# Side-chain changes in a minibinder against an EthD domain-containing protein

The target was an EthD domain-containing protein from Pseudonocardiaceae.

Target sequence: MYKWNEFLTRRADFTPEQFSEYWTNVHAPLVMSVPGVRKHAIRYVQQHNTGLVPEGVPAAPYDGVVEVWFESMETFQAIADSENWDAALKDVDNFADTSKTVVLITTEEVVYEQ

Starting binder sequence: QSDSSLYVVEVALDLTVTVPDGDGVVTATERKTIKVAVPEDEENPDEVVEEHAQRAKEIFEGALANSVREALQ

This is the structural model for those sequences.
Amino acid sequence: MYKWNEFLTRRADFTPEQFSEYWTNVHAPLVMSVPGVRKHAIRYVQQHNTGLVPEGVPAAPYDGVVEVWFESMETFQAIADSENWDAALKDVDNFADTSKTVVLITTEEVVYEQ
Amino acid sequence: QSDSSLYVVEVALDLTVTVPDGDGVVTATERKTIKVAVPEDEENPDEVVEEHAQRAKEIFEGALANSVREALQ
Repeated sequence: MYKWNEFLTRRADFTPEQFSEYWTNVHAPLVMSVPGVRKHAIRYVQQHNTGLVPEGVPAAPYDGVVEVWFESMETFQAIADSENWDAALKDVDNFADTSKTVVLITTEEVVYEQ
Repeated sequence: QSDSSLYVVEVALDLTVTVPDGDGVVTATERKTIKVAVPEDEENPDEVVEEHAQRAKEIFEGALANSVREALQ
């Protein structure tokens, strides 16, 4: 099982509140319209930066993280070939500075769970 | 149905903001298009599109106003 971690930076003319509102209420439904996403995303989570950091700890330069769990690396082509994918991808420019977007694809080991 | 498919509608937004500048105002306009996802079994698809479009318009007008205020400094 793999996880897509995509780090987003808001547009320079957006507040954090405007970024989070558009991302969840306008963009997320558009992503859900992509059949490949609905078929292959085991879990889709938006992580919204709270702005809370301990004193002396450097803040991350990101406003949000897209977290998507999926079974195999073969799914990316199926998602990219799906209807509405280009629309969902292009809509990111409406609320994020895509020149600053970075991606980290991970596997996970659960070390503890309460 | 709680798990219905969605289709996409393209919507044009005409943005208009008025920002104070001393004793006067600056008016800025912008035209923007977005795509709105609608459930295929939605009973009131026009109402869903209008609600999402209005939400996006308010956000974009807020952003346009921020840009205008920054430019006036």

All structures and binding effects described here were computed rather than measured, and may be mistaken.

## S2V

The first candidate carried S2V, at a binder loop position where serine made no consistent contact with the target. It ranked level with its parent, the starting design, and was not kept. Valine found no lasting partner either, probably because this position lay outside the interface.

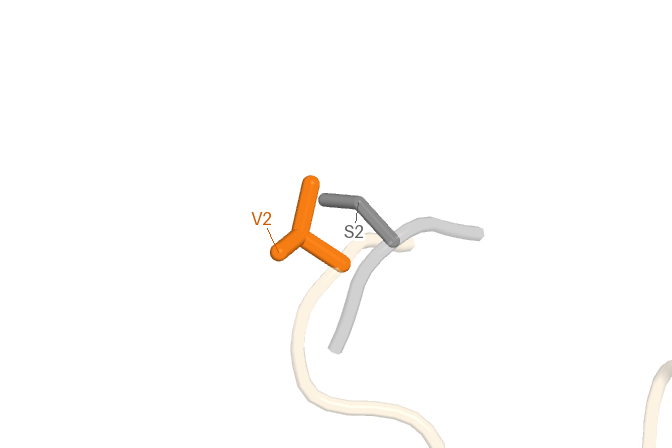
Close-up of S2V, with the old side chain gray and the new one orange; target residues, otherwise blue, are too distant to be drawn. In every panel, a dashed line is a polar contact in that particular model; the text counts only contacts that most of the models share.

## A56M

A56M lengthened a residue of the binder helix that rested against target V26. The change was predicted to impair binding and was dropped. Methionine reached target Y22 as well as V26, but binder I59 lost its contact with Y22, and binder V8 and R55 lost target N84 and N25, respectively. The longer side chain may have displaced existing packing.

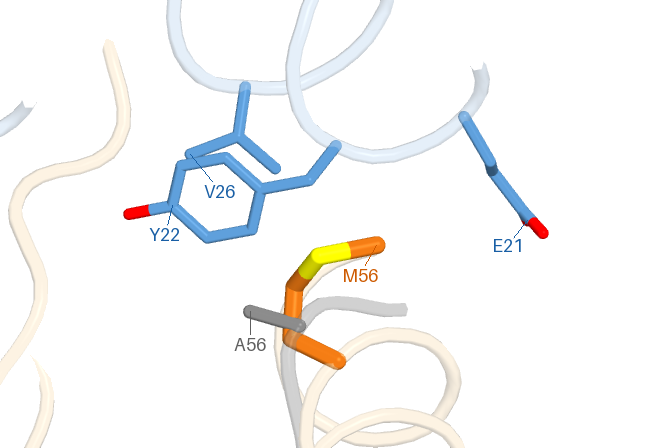
A56M shown with target E21, Y22 and V26.

## T33S

In the binder's second strand, T33S removed a methyl group from a threonine that only grazed target N94. The ranking was essentially unchanged, and the parent stayed. Serine brushed N94 in the same way, suggesting that the methyl group contributed little. Elsewhere, binder A56 lost contact with target V26.

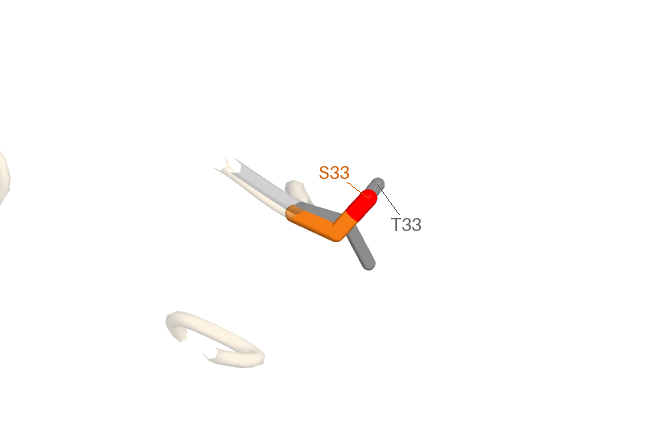
Close-up of T33S, with no target residue near enough to be drawn.

## K32N

K32N neutralized a second-strand lysine that hydrogen-bonded to target N94 but lay near the positive charge of target R11. This candidate came out neither ahead nor behind and was set aside. Asparagine made no persistent target contact, and binder A37 lost its packing against target P29. Relief of charge repulsion may have offset the lost hydrogen bond, or neither mattered much.

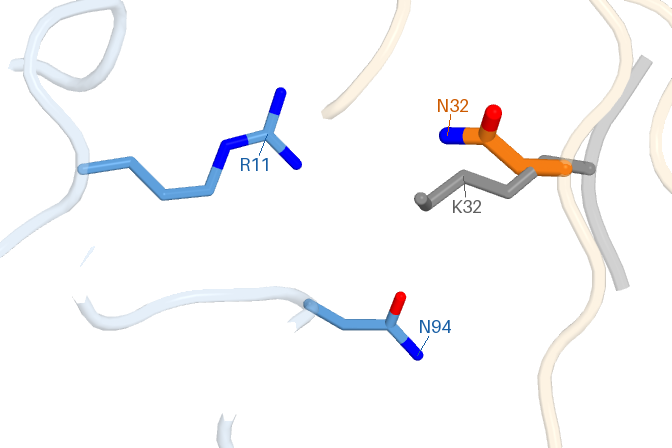
K32N beside target R11 and N94.

## F60W

Binder F60, on the helix, lay against target F14, Y22 and N94, and F60W enlarged its ring system. The modelled interface deteriorated, so phenylalanine was retained. Tryptophan kept those neighbors and added a hydrogen bond to the N94 backbone, while binder K32 lost its bond to N94. The indole was possibly too bulky for the site, despite its new polar contact.

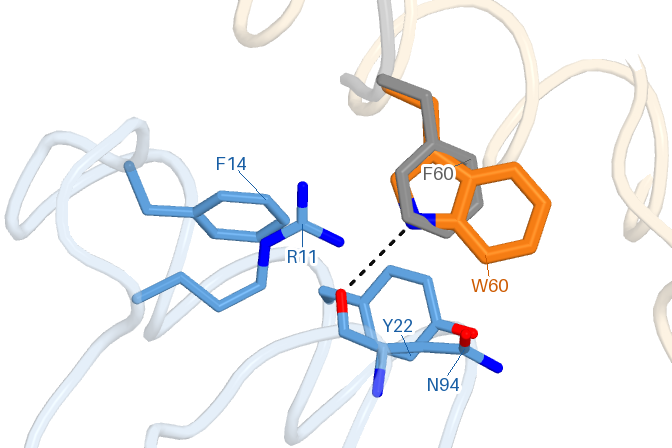
F60W among target R11, F14, Y22 and N94.

## A63V

A63V placed a branched side chain where the binder helix met target loop residues D13 and F14. It ranked lower than the parent and was discarded. Valine still touched both residues, but binder N66 and S67 lost their hydrogen bonds to D13. The extra volume plausibly held this stretch of helix away from the loop.

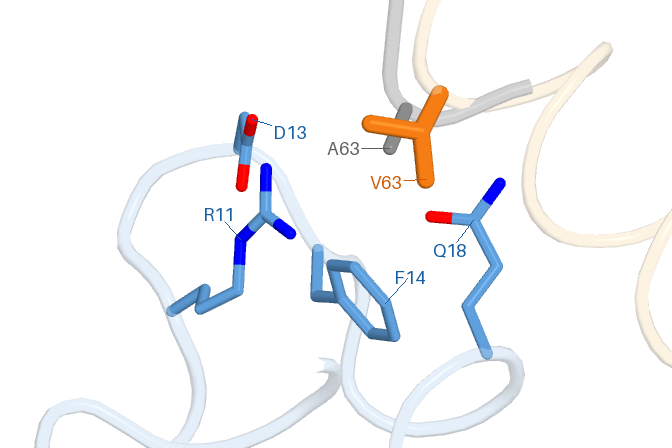
A63V with target R11, D13, F14 and Q18.

## V8S

V8S put a small polar residue in the binder's first strand, where valine contacted target L30 and N84. Predicted binding hardly moved, and the parent was kept. Serine only skimmed those residues; binder A37 gained contact with L30, and binder A56 lost target V26. The valine's packing was apparently either minor or replaceable by that of a neighbor.

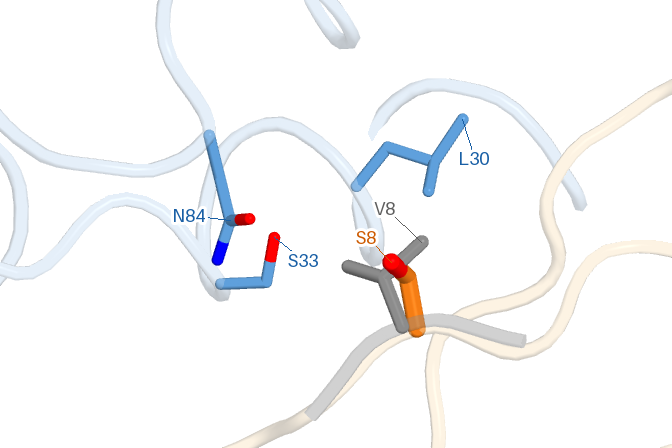
V8S near target L30, S33 and N84.

## K35Y

K35Y exchanged a second-strand lysine, which lay against target L30 and A87, for an aromatic residue. The candidate came out ahead in the prediction and became the parent. Tyrosine preserved both contacts and extended to target K90 and D91. Backbone hydrogen bonds appeared from binder L6 to target N84 and from binder T33 to target N94. Meanwhile, binder K32 lost its bond to N94, binder N66 its bond to the target D13 backbone, and binder A37 its packing against target P29. The broad, rigid ring probably covered this helical surface better than a flexible lysine, and may have helped seat the strands.

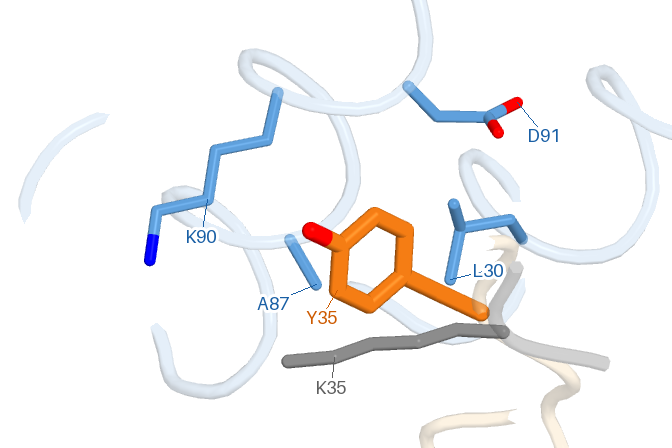
K35Y with target L30, A87, K90 and D91.

## A63H

On the parent carrying K35Y, A63H introduced an imidazole ring in place of the methyl group adjoining target D13 and F14. It ranked far lower and was rejected. The binder could not be placed on the target with confidence, so no new contacts could be assigned. Together with the valine result, this suggested a shortage of room beside the target loop.

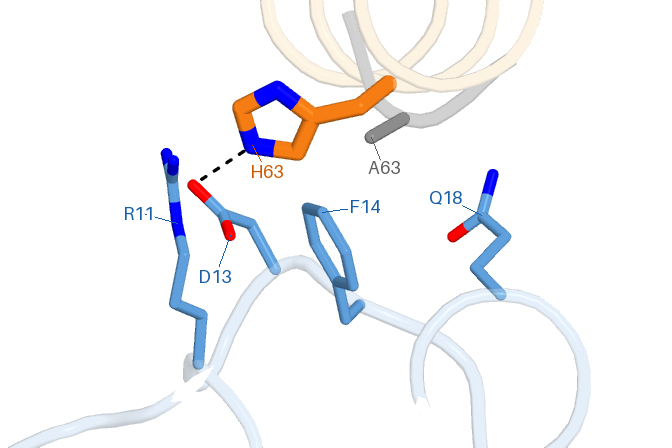
A63H shown with target R11, D13, F14 and Q18.

## H52A

H52A trimmed a binder helix residue that made only glancing contact with target N25 and P29. The prediction was about the same as for the parent, so histidine stayed. Alanine had no stable target contact, and the backbone hydrogen bond between binder L6 and target N84 disappeared. Neither the ring nor that bond seemed essential.

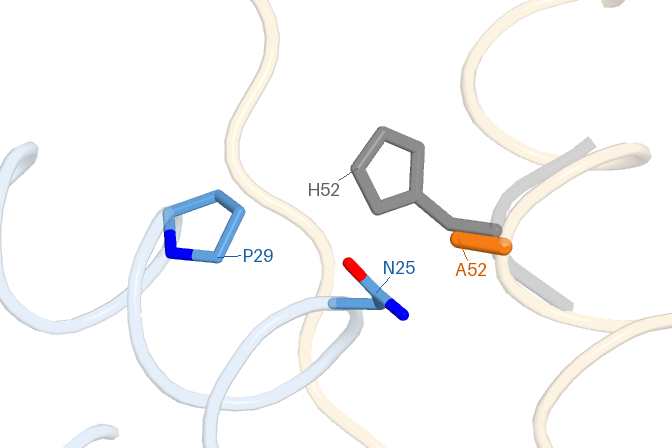
H52A beside target N25 and P29.

## A37P

A37P altered a second-strand alanine that, in this parent, lightly touched target P29, L30 and S33. The modelled interface improved, and the change was carried forward alongside K35Y. Proline packed against P29 and L30, with no contacts gained or lost elsewhere. Its compact nonpolar ring probably closed a gap against the target helix, and its restricted backbone may also have helped.

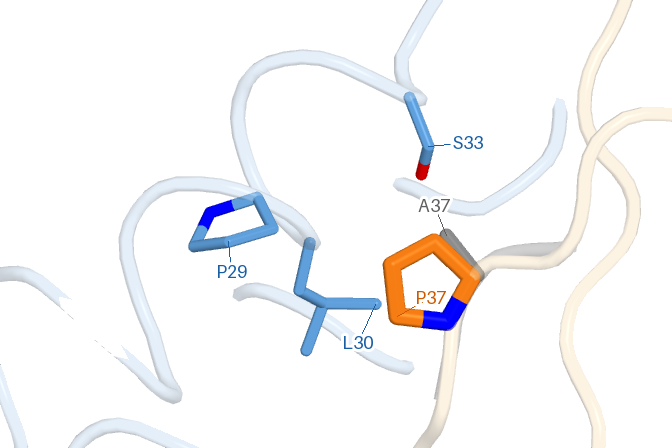
A37P with target P29, L30 and S33.

## K32H

K32H replaced the binder lysine that still lay close to target R11, although it no longer bonded to target N94. The candidate ranked on a par with the parent and was not adopted. Histidine made marginal contact with R11 and N94, while binder E30 came near target D13, another negative charge. As with asparagine, removing the lysine brought no evident benefit, implying that repulsion from R11 was not a major limitation.

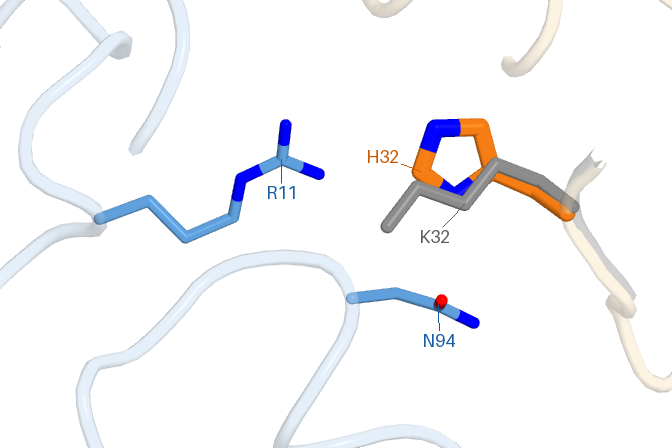
K32H near target R11 and N94.

## F60Y

F60Y added a hydroxyl group to the binder ring that sat against target F14, Y22 and N94. This was predicted to impair binding severely, and the parent was retained. Tyrosine maintained the packing and formed hydrogen bonds with N94, including its backbone, so the contacts alone did not explain the result. One possibility was that the site poorly accommodated a longer, more polar side chain, which would also fit tryptophan.

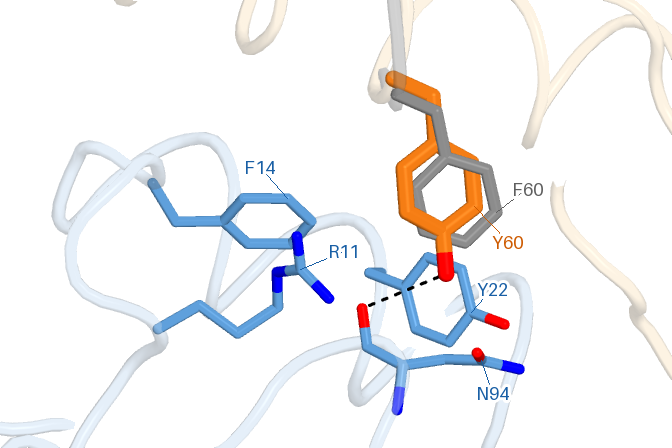
F60Y among target R11, F14, Y22 and N94.

## A56F

With A56F, a phenyl ring was added to the binder alanine facing target V26. The candidate fell far behind in the prediction and went no further. Phenylalanine contacted target Y22, V26 and N94, but binder H52 lost a hydrogen bond to the V26 backbone and packing against target P29, both seen in the parent in this comparison. As with methionine, added bulk appeared to win local contacts at the expense of the helix's overall fit.

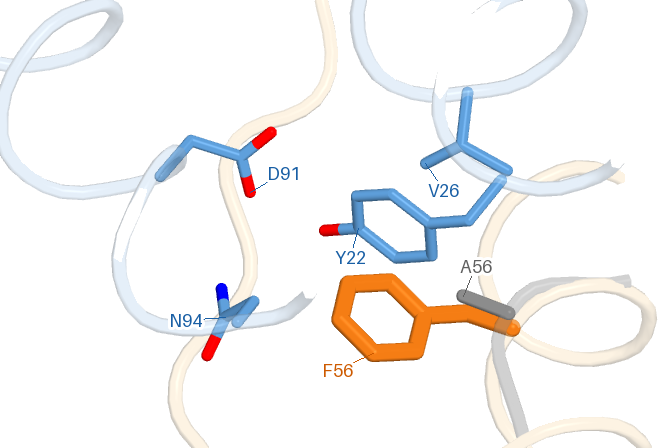
A56F with target Y22, V26, D91 and N94.

## I59A

I59A shortened a binder helix residue nestled among target F14, Q18, E21 and Y22. The modelled interface deteriorated sharply, and isoleucine was kept. Alanine scarcely reached F14, Q18 and Y22, and binder R55 lost contact with target V26. The truncation most likely left a gap in a central hydrophobic patch.

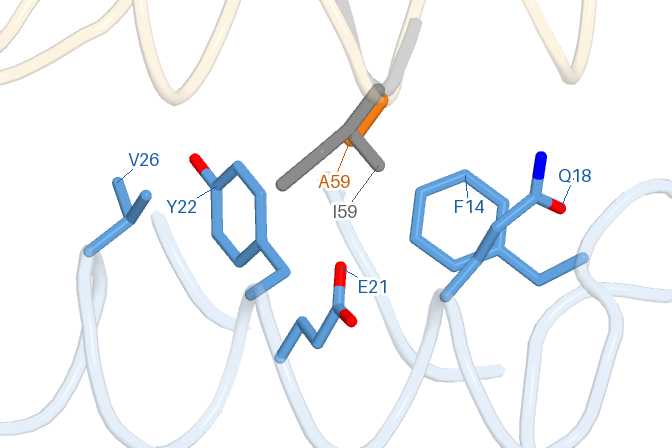
I59A shown with target F14, Q18, E21, Y22 and V26.

## I59D

I59D substituted an acidic residue for the same isoleucine, again facing target F14, Q18, E21 and Y22. This candidate ranked much lower than the parent and was dropped. Aspartate reproduced none of the packing and brought its negative charge close to E21. Lost nonpolar contact, shared with alanine, was the likely cause, perhaps compounded by repulsion.

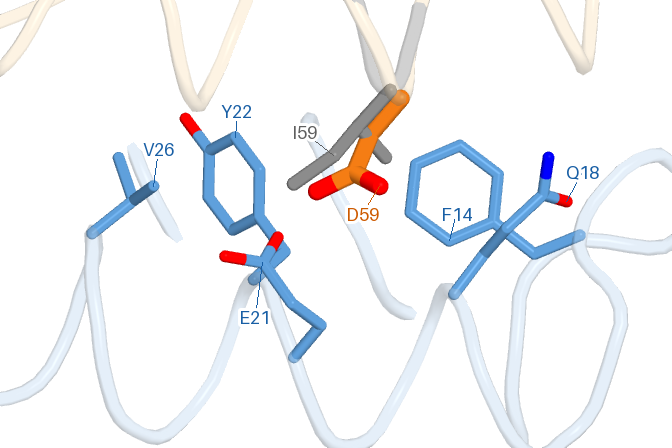
I59D among target F14, Q18, E21, Y22 and V26.

## A63F

A63F put a large nonpolar ring on the binder alanine that abutted target D13 and F14. Predicted binding was greatly impaired, leaving the parent in place. Phenylalanine lay against target F14 and Q18, no longer packing against D13. Binder I59 lost F14, while binder H52 lost its hydrogen bond to the target V26 backbone and binder R55 its packing against V26. These losses along the helix suggested that bulk at position 63 levered it out of place.

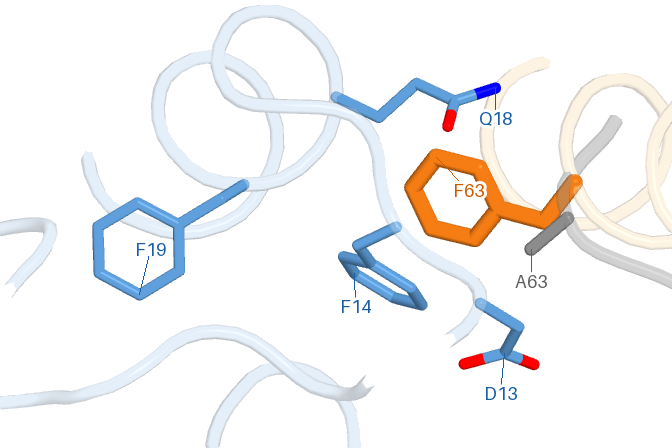
A63F beside target D13, F14, Q18 and F19.

## F60L

F60L replaced the binder ring contacting target F14, Y22 and N94 with a smaller aliphatic side chain. The candidate ranked higher and became the parent. Leucine kept F14 and Y22 but gave up N94, and binder N66 regained hydrogen bonds to target Q18 and the target D13 backbone. Given the tryptophan and tyrosine results, a compact, wholly nonpolar residue probably let the helix settle more comfortably against the target.

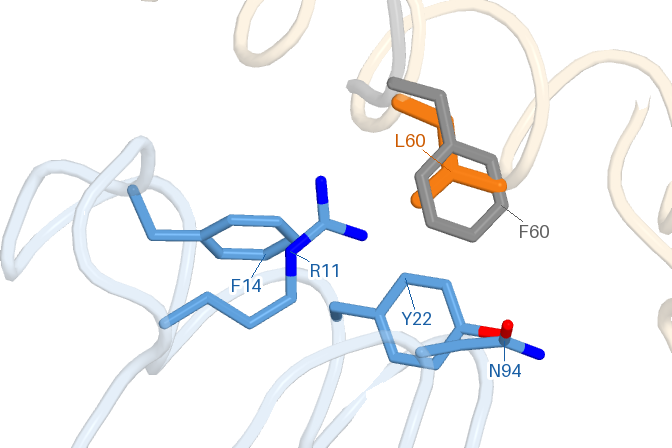
F60L with target R11, F14, Y22 and N94.

## K35Y+A37P+F60L

The best design overall carried K35Y+A37P+F60L. It ranked far higher than the starting binder, and its interface was predicted with confidence.

Final binder sequence: QSDSSLYVVEVALDLTVTVPDGDGVVTATERKTIYVPVPEDEENPDEVVEEHAQRAKEILEGALANSVREALQ

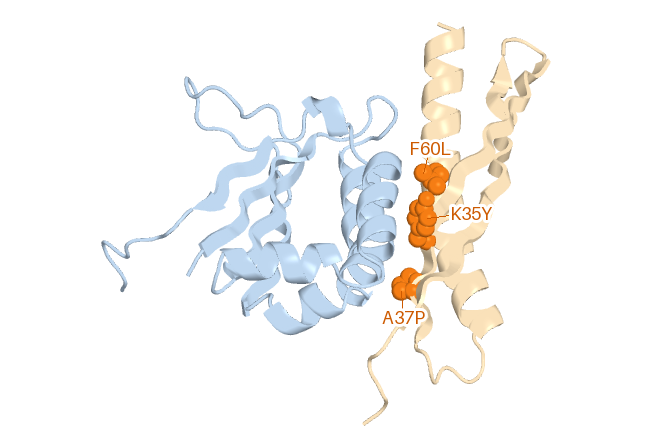
The whole final complex, with the target pale blue, the binder pale orange and the side chains of K35Y+A37P+F60L as orange spheres.

The predictions favored a binder that met this target with a closely fitted helix and a pair of strands. On the helix, they favored medium-sized aliphatic residues, I59 and L60, against target F14 and Y22. These were flanked by alanines at binder positions 56 and 63, opposite target V26 and the D13–F14 loop, with binder N66 supplying hydrogen bonds nearby. On the strands, the preference was for tyrosine at position 35, spanning target L30, A87, K90 and D91, and proline at position 37, against target P29 and L30. Binder positions 2, 8, 32, 33 and 52 were indifferent to the few changes tried.

The features to avoid, according to the models, were side chains larger than alanine at binder positions 56 and 63, a small or acidic residue at 59, and large aromatics with polar groups at 60. Extra contacts or hydrogen bonds did not rescue oversized residues on this helix, where predicted binding appeared to depend chiefly on matching nonpolar side chains to the available space.